# Designing an antibody Fv against the chaperone SpaK

The target is SpaK, an SPI-1 type III secretion system chaperone from Pantoea.

Target sequence: MDIDLAELVRQALLANGCDASVLGNFDSHSTISLEFNTLPDMLLSLHHDQVLIWMRLCEHHLPHIERCAPALITLLMEAAPFAITDQMQISEDDGYTVLKCLVKPAALQDVDAFSNALEAFYVSAEKFLEVLR

Starting Fv, numbered sequentially along each chain: VH: EVQLQESGPSLVKPSQTLSLTCSVTGDSKYAALWSWIRKFPGNKLEYMGYIFLATFPNYHPSLKSRISITRDTSKNQYYLQLNSVTTEDTATYYCASFAFRVWGAGTTVTVSS VL: DIVLTQSPATLSVTPGDSVSLSCRASQSVALKLHWYQQKSHESPRLLIKYAYLQASGIPSRFSGSGSGTDFTLSINSVETEDFGMYFCQQDKKNPTTFGGGTKLEIK

Modelled complex:
């Protein structure tokens, strides 16, 4: 099914009373950026006709990841009902530690479902960042 | 650096509405998640709830019927309202964010005739 | 709700002593247990996150251990600025909850 990600994001922000300044990069053919001043940008992209929500948590530094690994694994084992796999993912991408998930089709059905997924991702991202601080 | 400061009345009469303001300074102007916690006499801490962005409050079930948390991004402030207070609502009230890493200074509210 | 039980309620010590404070959860919280210090007339300060990770700027004499239901905050060689209240907090299950606190006081 085709998804107008830009419109879904715009509608979710409007429904939540958001200032336009939260919306950073917003063009029709690239990654949409949500700019929160206390977290890295929350990024939304189309990935094989699915919506990917992702965030660069920090520069990838293996000794730091190893020190935090028990806490990171504890967070990764939490259910993420808005994600297709029911779980968040961490990867190394272009020198960064990246938090990401593919969003379930059910969470894309309407503005309220999508807003709940954004909230859930944000809350999870705060936890991962607190571990890595 | 983010700083949080609570303000509001120190005395509220029973049955009235308690209204508090959290003022935010520093680099958290557009942080999306804000919480309220209170500490009762006797040092019991109670999480009250949070608001995500401007619309999605999440409240402790025991407070759900009388609590409201709202936000004004233009003033970099967010608010707590607690309706129909009783003497059992006497506490020090804190705003907090960032998984409770950052706390305000706290404001003590006494509910008394 | 997950109940966190802290013991002892009060711990009287002499500066230089080493102490352990206990927090027990009514059900497993995995590593999602955090420790806060609150001195008189101050706001709470995060000490230990995720059971074992020191928060930024916290002296090395503070350490945390445990997982699941049993957790310990250790203070090696208590200093005079360490007296005050200590709280544990879990965020494994909503609503997030706090323990009743341990008061660390001078003997």
């Amino acid at each position: 099914m085709d998804i107008d990600l830009a419109e879904l994001v715009r509608q979710a922000l409007l429904a939540n009373g958001c200032d336009a300044s939260v919306l950073g990069n917003f063009d029709s053919h690239s990654t949409i950026s949500l700019e929160f001043n206390t977290l890295p940008d929350m990024l939304l992209s189309l990935h094989h006709d699915q919506v990917l929500i992702w965030m660069r948590l920090c520069e990838h530094h293996l000794p730091h990841i190893e020190r935090c690994a028990p806490a990171l694994i504890t967070l990764l084992m939490e259910a993420a009902p808005f994600a297709i796999t029911d779980q968040m993912q961490i990867s190394e991408d272009d020198g960064y530690t990246v938090l990401k998930c593919l969003v379930k089709p059910a969470a894309l059905q309407d503005v309220d479902a999508f807003s709940n997924a954004l909230e859930a991702f944000y809350v999870s991202a705060e936890k991962f960042l607190e571990v890595l601080r | 650096e983010v700083q949080l400061q609570e303000s509001g009345p120190s005395l509220v009469k029973p049955s009235q509405t308690l209204s508090l303001t959290c003022s935010v300074t520093g680099d958290s102007k557009y942080a999306a998640l804000w919480s309220w916690i209170r500490k009762f006499p006797g040092n019991k801490l109670e999480y009250m709830g949070y608001i995500f962005l401007a619309t999605f409050p999440n409240y402790h079930p025991s407070l759900k019927s009388r609590i409201s948390i709202t936000r004004d991004t233009s003033k970099n402030q967010y608010y707590l309202q607690l309706n129909s207070v009783t003497t059992e609502d006497t506490a020090t009230y804190y705003c907090a964010s960032f998984a409770f890493r950052v706390w305000g200074a706290g404001t003590t509210v006494t509910v008394s005739s | 709700d997950i109940v966190l039980t802290q013991s002892p309620a009060t711990l009287s010590v002499t500066p230089g002593d080493s102490v352990s404070l206990s927090c027990r959860a009514s059900q497993s919280v995995a590593l999602k247990l955090h420790w806060y210090q609150q001195k008189s007339h101050e706001s709470p300060r995060l000490l230990i996150k995720y059971a074992y990770l020191q928060a930024s700027g916290i002296p090395s004499r503070f350490s945390g251990s445990g997982s699941g239901t049993d957790f310990t905050l250790s203070i090696n060689s208590v200093e005079t600025e360490d007296f005050g209240m200590y709280f544990c907090q879990q965020d494994k299950k909503n609503p997030t909850t706090f323990g009743g606190g341990t008061k660390l006081e001078i003997k």

All structures and outcomes here are computed, not measured by experiment.

## Trial 1

Q: Are VH Lys29 to Ile, Tyr30 to Ser and Ala99 to Ser predicted to help or hurt?

A: They help, giving a new best design. In CDR-H1, Lys29 and Tyr30 only graze the target near Asn37, and their replacements make no lasting contact. In CDR-H3, Ala99 skims the target's Glu126, whereas Ser99 rests against Glu130. A small polar residue may suit this acidic helix, but no single mutation can be credited.

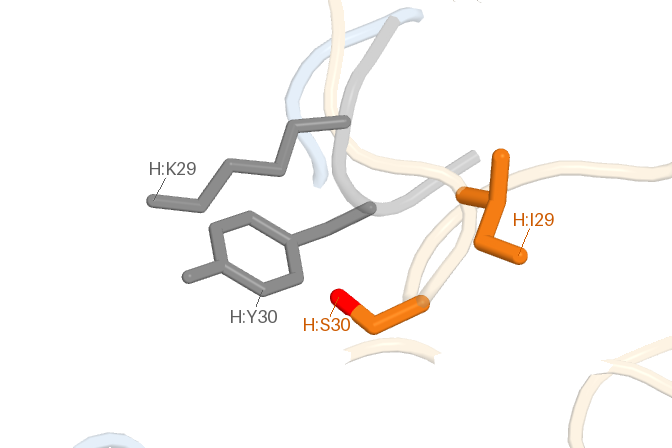
VH Tyr30 to Ser and Lys29 to Ile, with the old binder laid onto the new pose and no target residue close enough to draw (in close-ups, old side chains are gray, new ones orange and target residues blue). Only one of the repeated predictions is pictured each time, with dashes for its possible hydrogen bonds; the text follows the consensus of the predictions, so the two can differ.

## Trial 2

Q: True or false: a variant with VH Phe56 to Arg and Phe98 to Pro is predicted to outperform the best design so far.

A: True, and both mutations are kept. In CDR-H2, Arg56 lies along the target's Asn16 and Ser115, hydrogen-bonds to Asn116 and forms a salt bridge with Glu119, which Phe56 only brushes. In CDR-H3, Pro98 trades phenylalanine's contact with the target's Val123 for one with Glu126. Arginine's fit to a polar, acidic patch is a plausible cause, though proline may contribute.

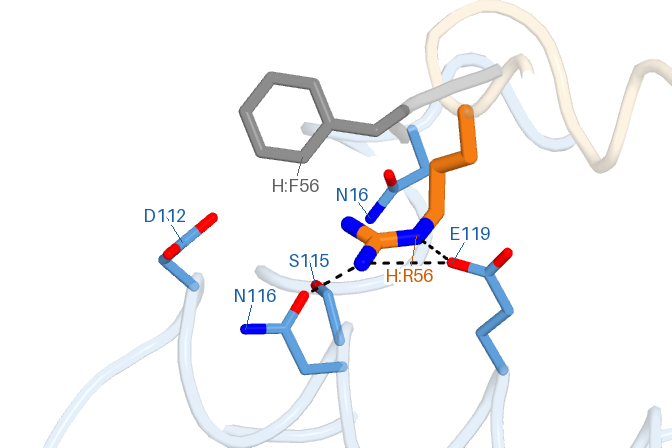
VH Phe56 to Arg, with target Asn16, Asp112, Ser115, Asn116 and Glu119.

## Trial 3

Q: Is VH Arg101 to Asn bad news for predicted binding?

A: It is neither good nor bad, so Arg101 stays. This CDR-H3 arginine forms a salt bridge with the target's Glu130 but also sits against the like-charged Arg133. Asparagine hydrogen-bonds to Glu130 instead. Losing an attraction and a repulsion together may roughly cancel out.

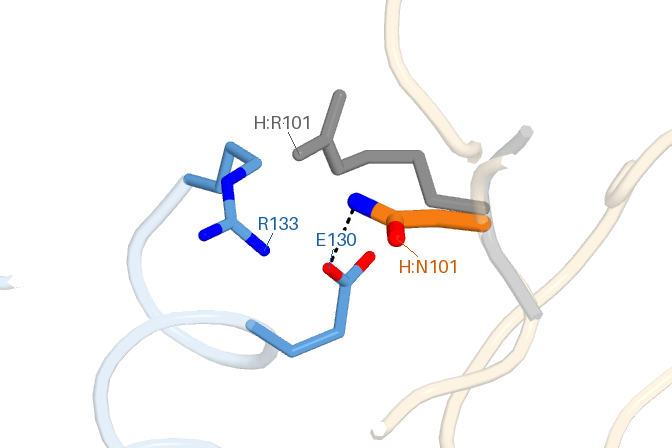
VH Arg101 to Asn, with target Glu130 and Arg133.

## Trial 4

Q: How does predicted binding shift, if at all, with VH Leu53 to Tyr and VL Leu31 to Met?

A: It shifts downward, and neither is kept. In CDR-H2, Tyr53 meets the target's Asn16 and Cys18, just as leucine does. In CDR-L1, Met31 retains the target's Thr74 but loses Pro70, while VL Tyr52 loses a hydrogen bond to the backbone of the target's Ala71. Branched leucine may fit this helix better, though the two mutations cannot be separated.

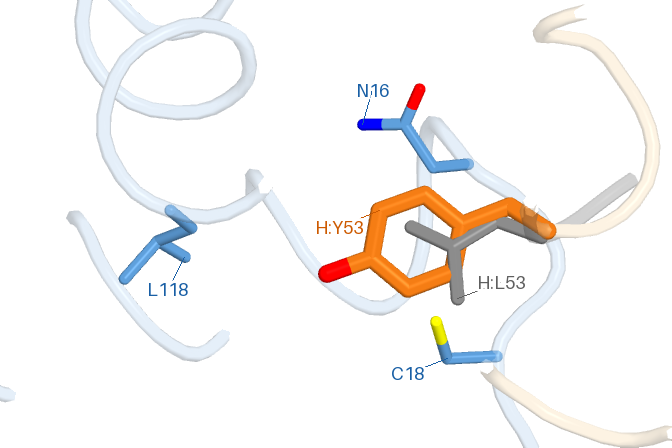
VH Leu53 to Tyr, with target Asn16, Cys18 and Leu118.

## Trial 5

Q: Should we expect VH Ser28 to Glu and Pro98 to Thr to help or hurt?

A: Neither, and the best design so far stands. Glu28 in CDR-H1 settles against the target's Thr38, which serine hardly reaches. Thr98 keeps proline's contact with the target's Glu126 and adds a hydrogen bond to it. Exposed polar groups already bond with water, which may explain why this brings no net gain.

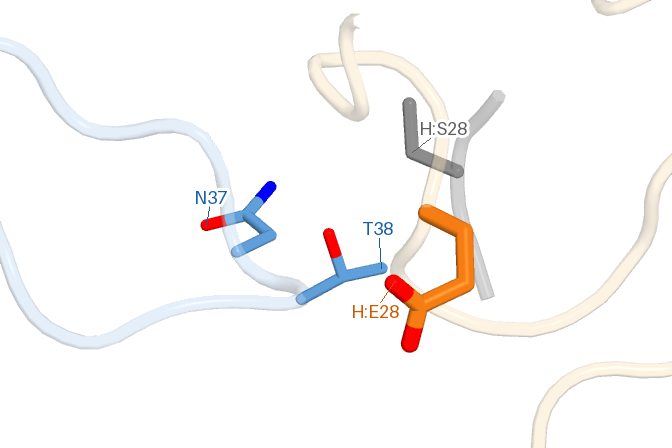
VH Ser28 to Glu, with target Asn37 and Thr38.

## Trial 6

Q: True or false: VH Ser30 to Tyr is predicted to beat the best design so far.

A: False, the two roughly tie, and serine stays. Ser30 only grazes the target's Asn37, while the restored tyrosine hydrogen-bonds to Asp19 and touches Val22. These peripheral contacts seem to add little. The tie also hints that removing tyrosine was not the main source of the gain in trial 1.

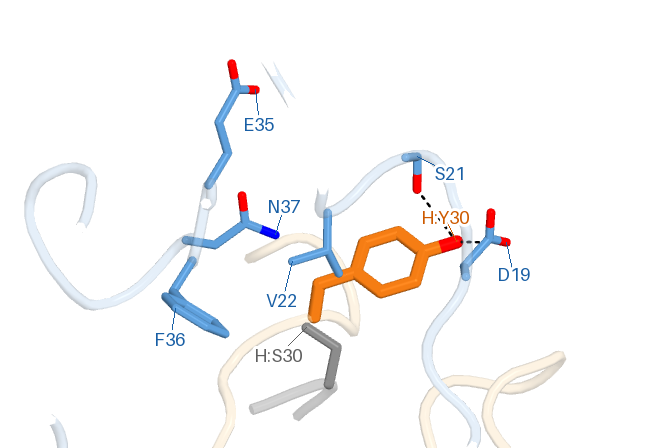
VH Ser30 to Tyr, with target Asp19, Ser21, Val22, Glu35, Phe36 and Asn37.

## Trial 7

Q: Does VH Leu53 to Phe spell bad news for modelled binding?

A: No, nor good news, so leucine remains. Both hydrophobic side chains rest on the target's Asn16 and Cys18, and the ring finds no new partner. Since a ring is tolerated here, the loss in trial 4 more likely comes from tyrosine's hydroxyl or from VL Met31.

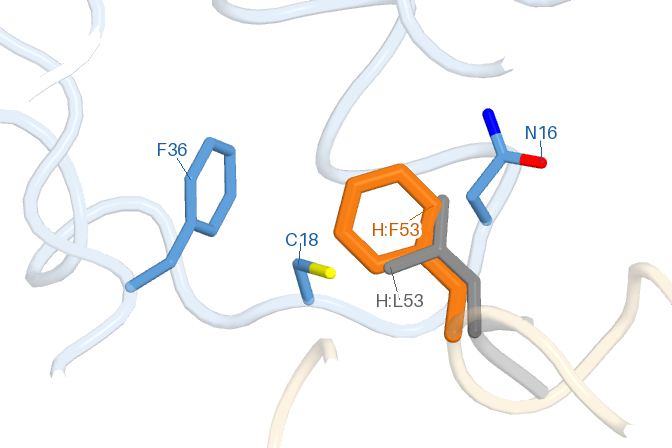
VH Leu53 to Phe, with target Asn16, Cys18 and Phe36.

## Trial 8

Q: Which way, if any, does VH Ser99 to Arg move predicted binding?

A: Downward, so serine stays. Arg99 leaves serine's partner, the target's Glu130, and lies against Glu126 without forming a salt bridge. VL Lys49, a framework residue, also loses its salt bridge with Glu130. A long, positive side chain probably disturbs a site already served by VL Lys49 and VH Arg101.

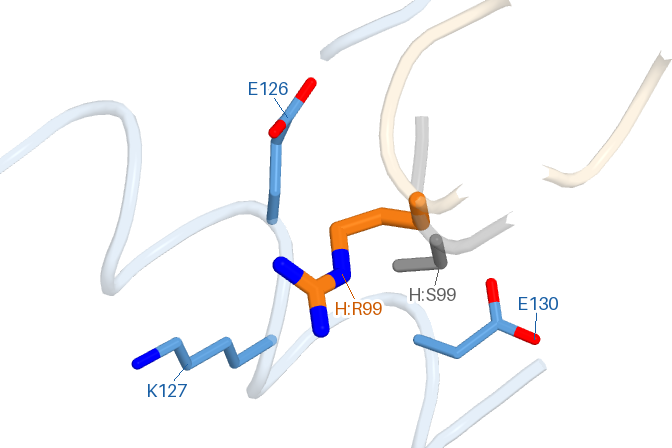
VH Ser99 to Arg, with target Glu126, Lys127 and Glu130.

## Trial 9

Q: Do VH Tyr50 to Phe, VL Leu31 to Phe and VL Leu53 to Tyr help or hurt in the prediction?

A: They hurt badly and are dropped. The variant cannot be placed reliably on the target, so only the old contacts are informative. VH Tyr50 in CDR-H2 hydrogen-bonds to the target's Glu119, using a hydroxyl that phenylalanine lacks. VL Leu31 covers the target's Pro70 and Thr74, and VL Leu53 in CDR-L2 fits against Cys68 and Val131. Rings might crowd either spot, but any of the three mutations could be responsible.

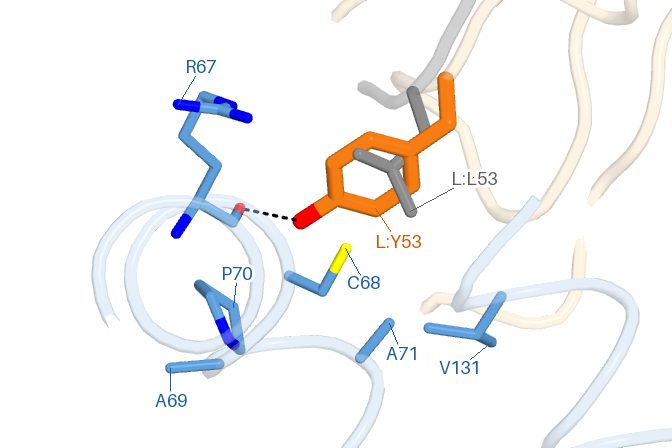
VL Leu53 to Tyr, with target Arg67, Cys68, Ala69, Pro70, Ala71 and Val131.

## Trial 10

Q: True or false: the VH Asp27 to Ser variant is expected to bind better than the best design so far.

A: False, they come out about level, and Asp27 is retained. Both CDR-H1 residues merely skim the target's loop at Asn37 and Thr38, so the negative charge appears to matter little.

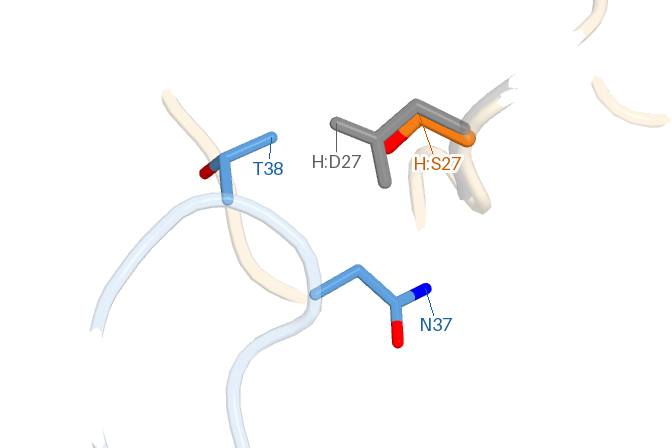
VH Asp27 to Ser, with target Asn37 and Thr38.

## Trial 11

Q: Are VH Asp27 to Tyr and VL Tyr50 to Asn bad news for predicted binding?

A: Yes, very bad news, and both are discarded. The variant has no dependable modelled position on the target. VL Tyr50 in CDR-L2 normally spans the target's Ala71, Leu75 and Val131, a hydrophobic patch that small, polar asparagine would cover poorly. That makes it the likelier culprit, although a bulky residue at peripheral VH position 27 is not tested alone.

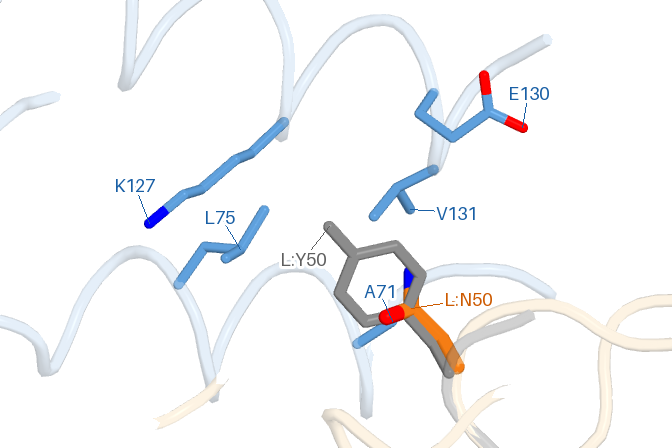
VL Tyr50 to Asn, with the variant laid onto the earlier design's pose beside target Ala71, Leu75, Lys127, Glu130 and Val131.

## Trial 12

Q: How does computed binding respond to VH Ser28 to Lys and VL Leu53 to Phe?

A: It falls sharply, and neither is carried forward. Lys28 gains a backbone-mediated hydrogen bond with the target's Asn37. Phe53 keeps the target's Cys68 but leaves Val131 for Arg67 and Ala71, while neighboring VL Tyr52 loses its hydrogen bond to the Arg67 backbone. Together with trial 9, this suggests that a ring fits poorly at VL position 53, though neither trial isolates it.

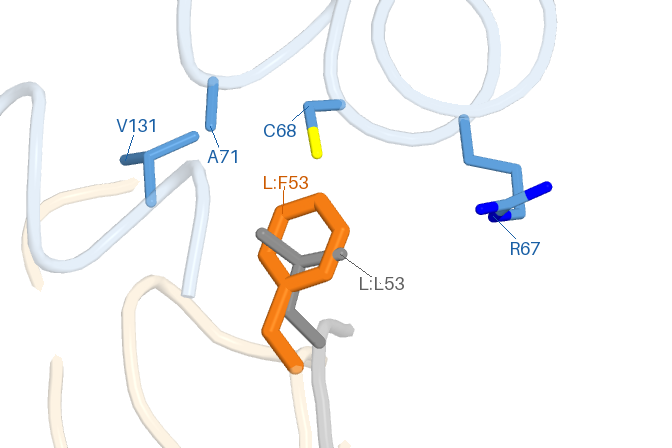
VL Leu53 to Phe, with target Arg67, Cys68, Ala71 and Val131.

## Trial 13

Q: Is VL Lys32 to Met predicted to help or hurt?

A: It helps, and the variant becomes the best design so far. Lys32 in CDR-L1 forms a salt bridge with the target's Glu78 but sits near the like-charged Lys127. Methionine keeps the contacts with the target's Thr74, Leu75 and Glu78 and also nestles against Lys127. In CDR-L3, VL Lys92 takes over the salt bridge, and VL Asp91 gains a backbone-mediated hydrogen bond with Lys127. The gain plausibly comes from removing repulsion while Glu78 still has a partner.

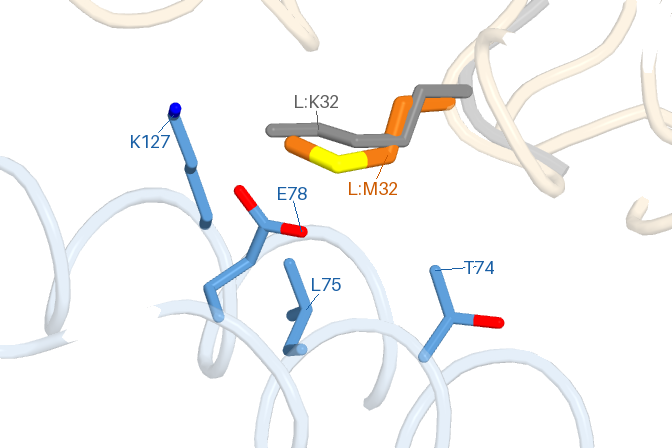
VL Lys32 to Met, with target Thr74, Leu75, Glu78 and Lys127.

## Trial 14

Q: True or false: VH Ala31 to Leu, VH Asn58 to Arg and VL Ala30 to Thr together improve predicted binding.

A: False, it is about a tie, and none is adopted. Leu31 in CDR-H1 reaches the target's Phe36, while Thr30 in CDR-L1 only brushes Thr74, as alanine does. In CDR-H2, where Asn58 has no steady partner, Arg58 forms a salt bridge with the target's Glu119. That may be redundant, since VH Tyr50 and Arg56 already engage this glutamate.

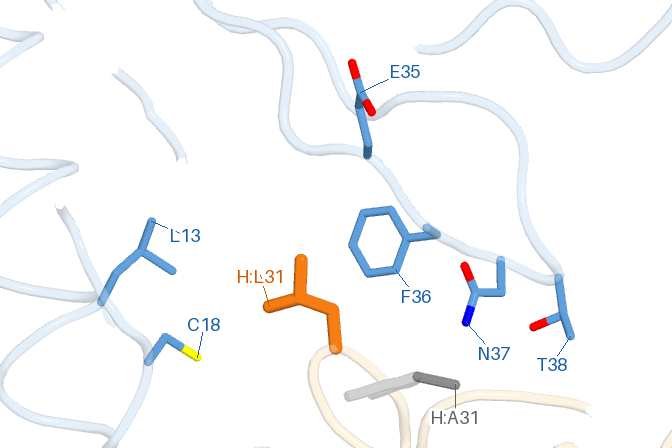
VH Ala31 to Leu, with target Leu13, Cys18, Glu35, Phe36, Asn37 and Thr38.

## Trial 15

Q: Would VH Leu33 to Val, VL Tyr52 to Phe and VL Asp91 to Ala be bad news for modelled binding?

A: Yes, and all three are set aside. Val33 in CDR-H1 still touches the target's Tyr122. Phe52 in CDR-L2 stays on the target's Pro70 but loses tyrosine's hydrogen bonds to the backbone of Arg67 and Ala71. Ala91 gives up the hydrogen bond with the target's Lys127. These lost bonds probably outweigh new contacts made by CDR-H1, though each mutation's share is unknown.

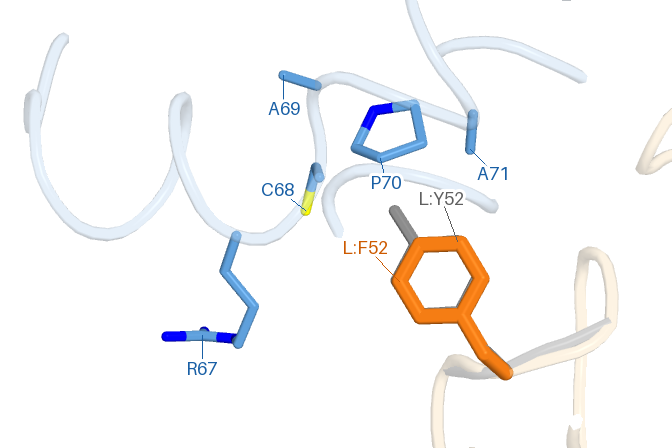
VL Tyr52 to Phe, with target Arg67, Cys68, Ala69, Pro70 and Ala71.

## Trial 16

Q: Does predicted binding shift with VH Ser28 to Ala?

A: Not appreciably, so serine stays. Either residue makes only glancing contact with the target's Asn37, and the hydroxyl appears dispensable.

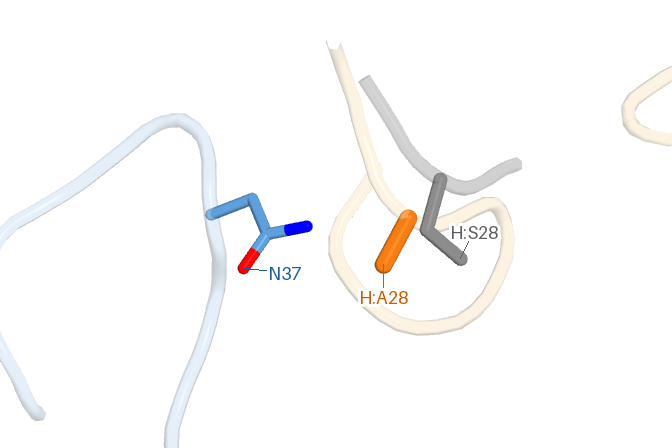
VH Ser28 to Ala, with target Asn37.

## What this target wants

The overall best design comes from trial 13 and carries VH Ile29, Ser30, Arg56, Pro98 and Ser99, plus VL Met32. Its interface is confidently modelled, and it is predicted to bind far better than the starting Fv.

Final sequence: VH: EVQLQESGPSLVKPSQTLSLTCSVTGDSISAALWSWIRKFPGNKLEYMGYIFLATRPNYHPSLKSRISITRDTSKNQYYLQLNSVTTEDTATYYCASPSFRVWGAGTTVTVSS VL: DIVLTQSPATLSVTPGDSVSLSCRASQSVALMLHWYQQKSHESPRLLIKYAYLQASGIPSRFSGSGSGTDFTLSINSVETEDFGMYFCQQDKKNPTTFGGGTKLEIK

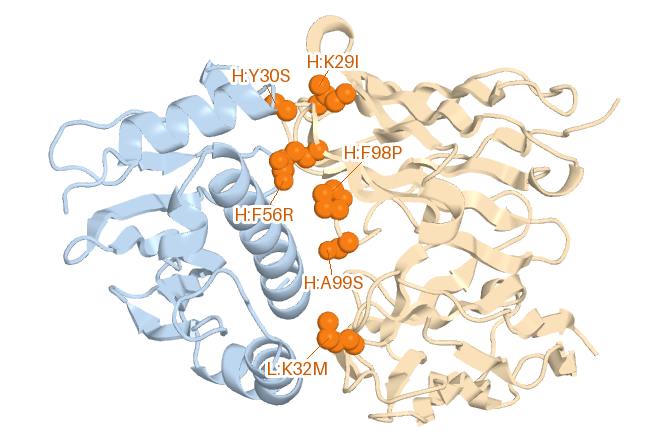
The whole final complex, with the target pale blue, the binder pale orange and side chains that differ from the start as orange spheres.

On VH, the predictions favor arginine at 56 and tyrosine at 50 facing the target's Glu119, leucine or phenylalanine at 53, and a small residue at 99. The unvaried VH Phe52 covers the target's Leu118 and Tyr122. On VL, they favor uncharged methionine at 32, leucines at 31 and 53, and tyrosines at 50 and 52 for hydrophobic contact and backbone hydrogen bonds. VL Lys49 and Lys92 pair with the target's Glu130 and Glu78, and VL Asp91 bonds with Lys127.

The predictions argue against lysine at VL 32 and arginine at VH 99. With less certainty, because those mutations come in groups, they also discourage rings at VL 53 and replacing the interface tyrosines. Extra contacts from VH positions 28 to 31 offer little predicted gain.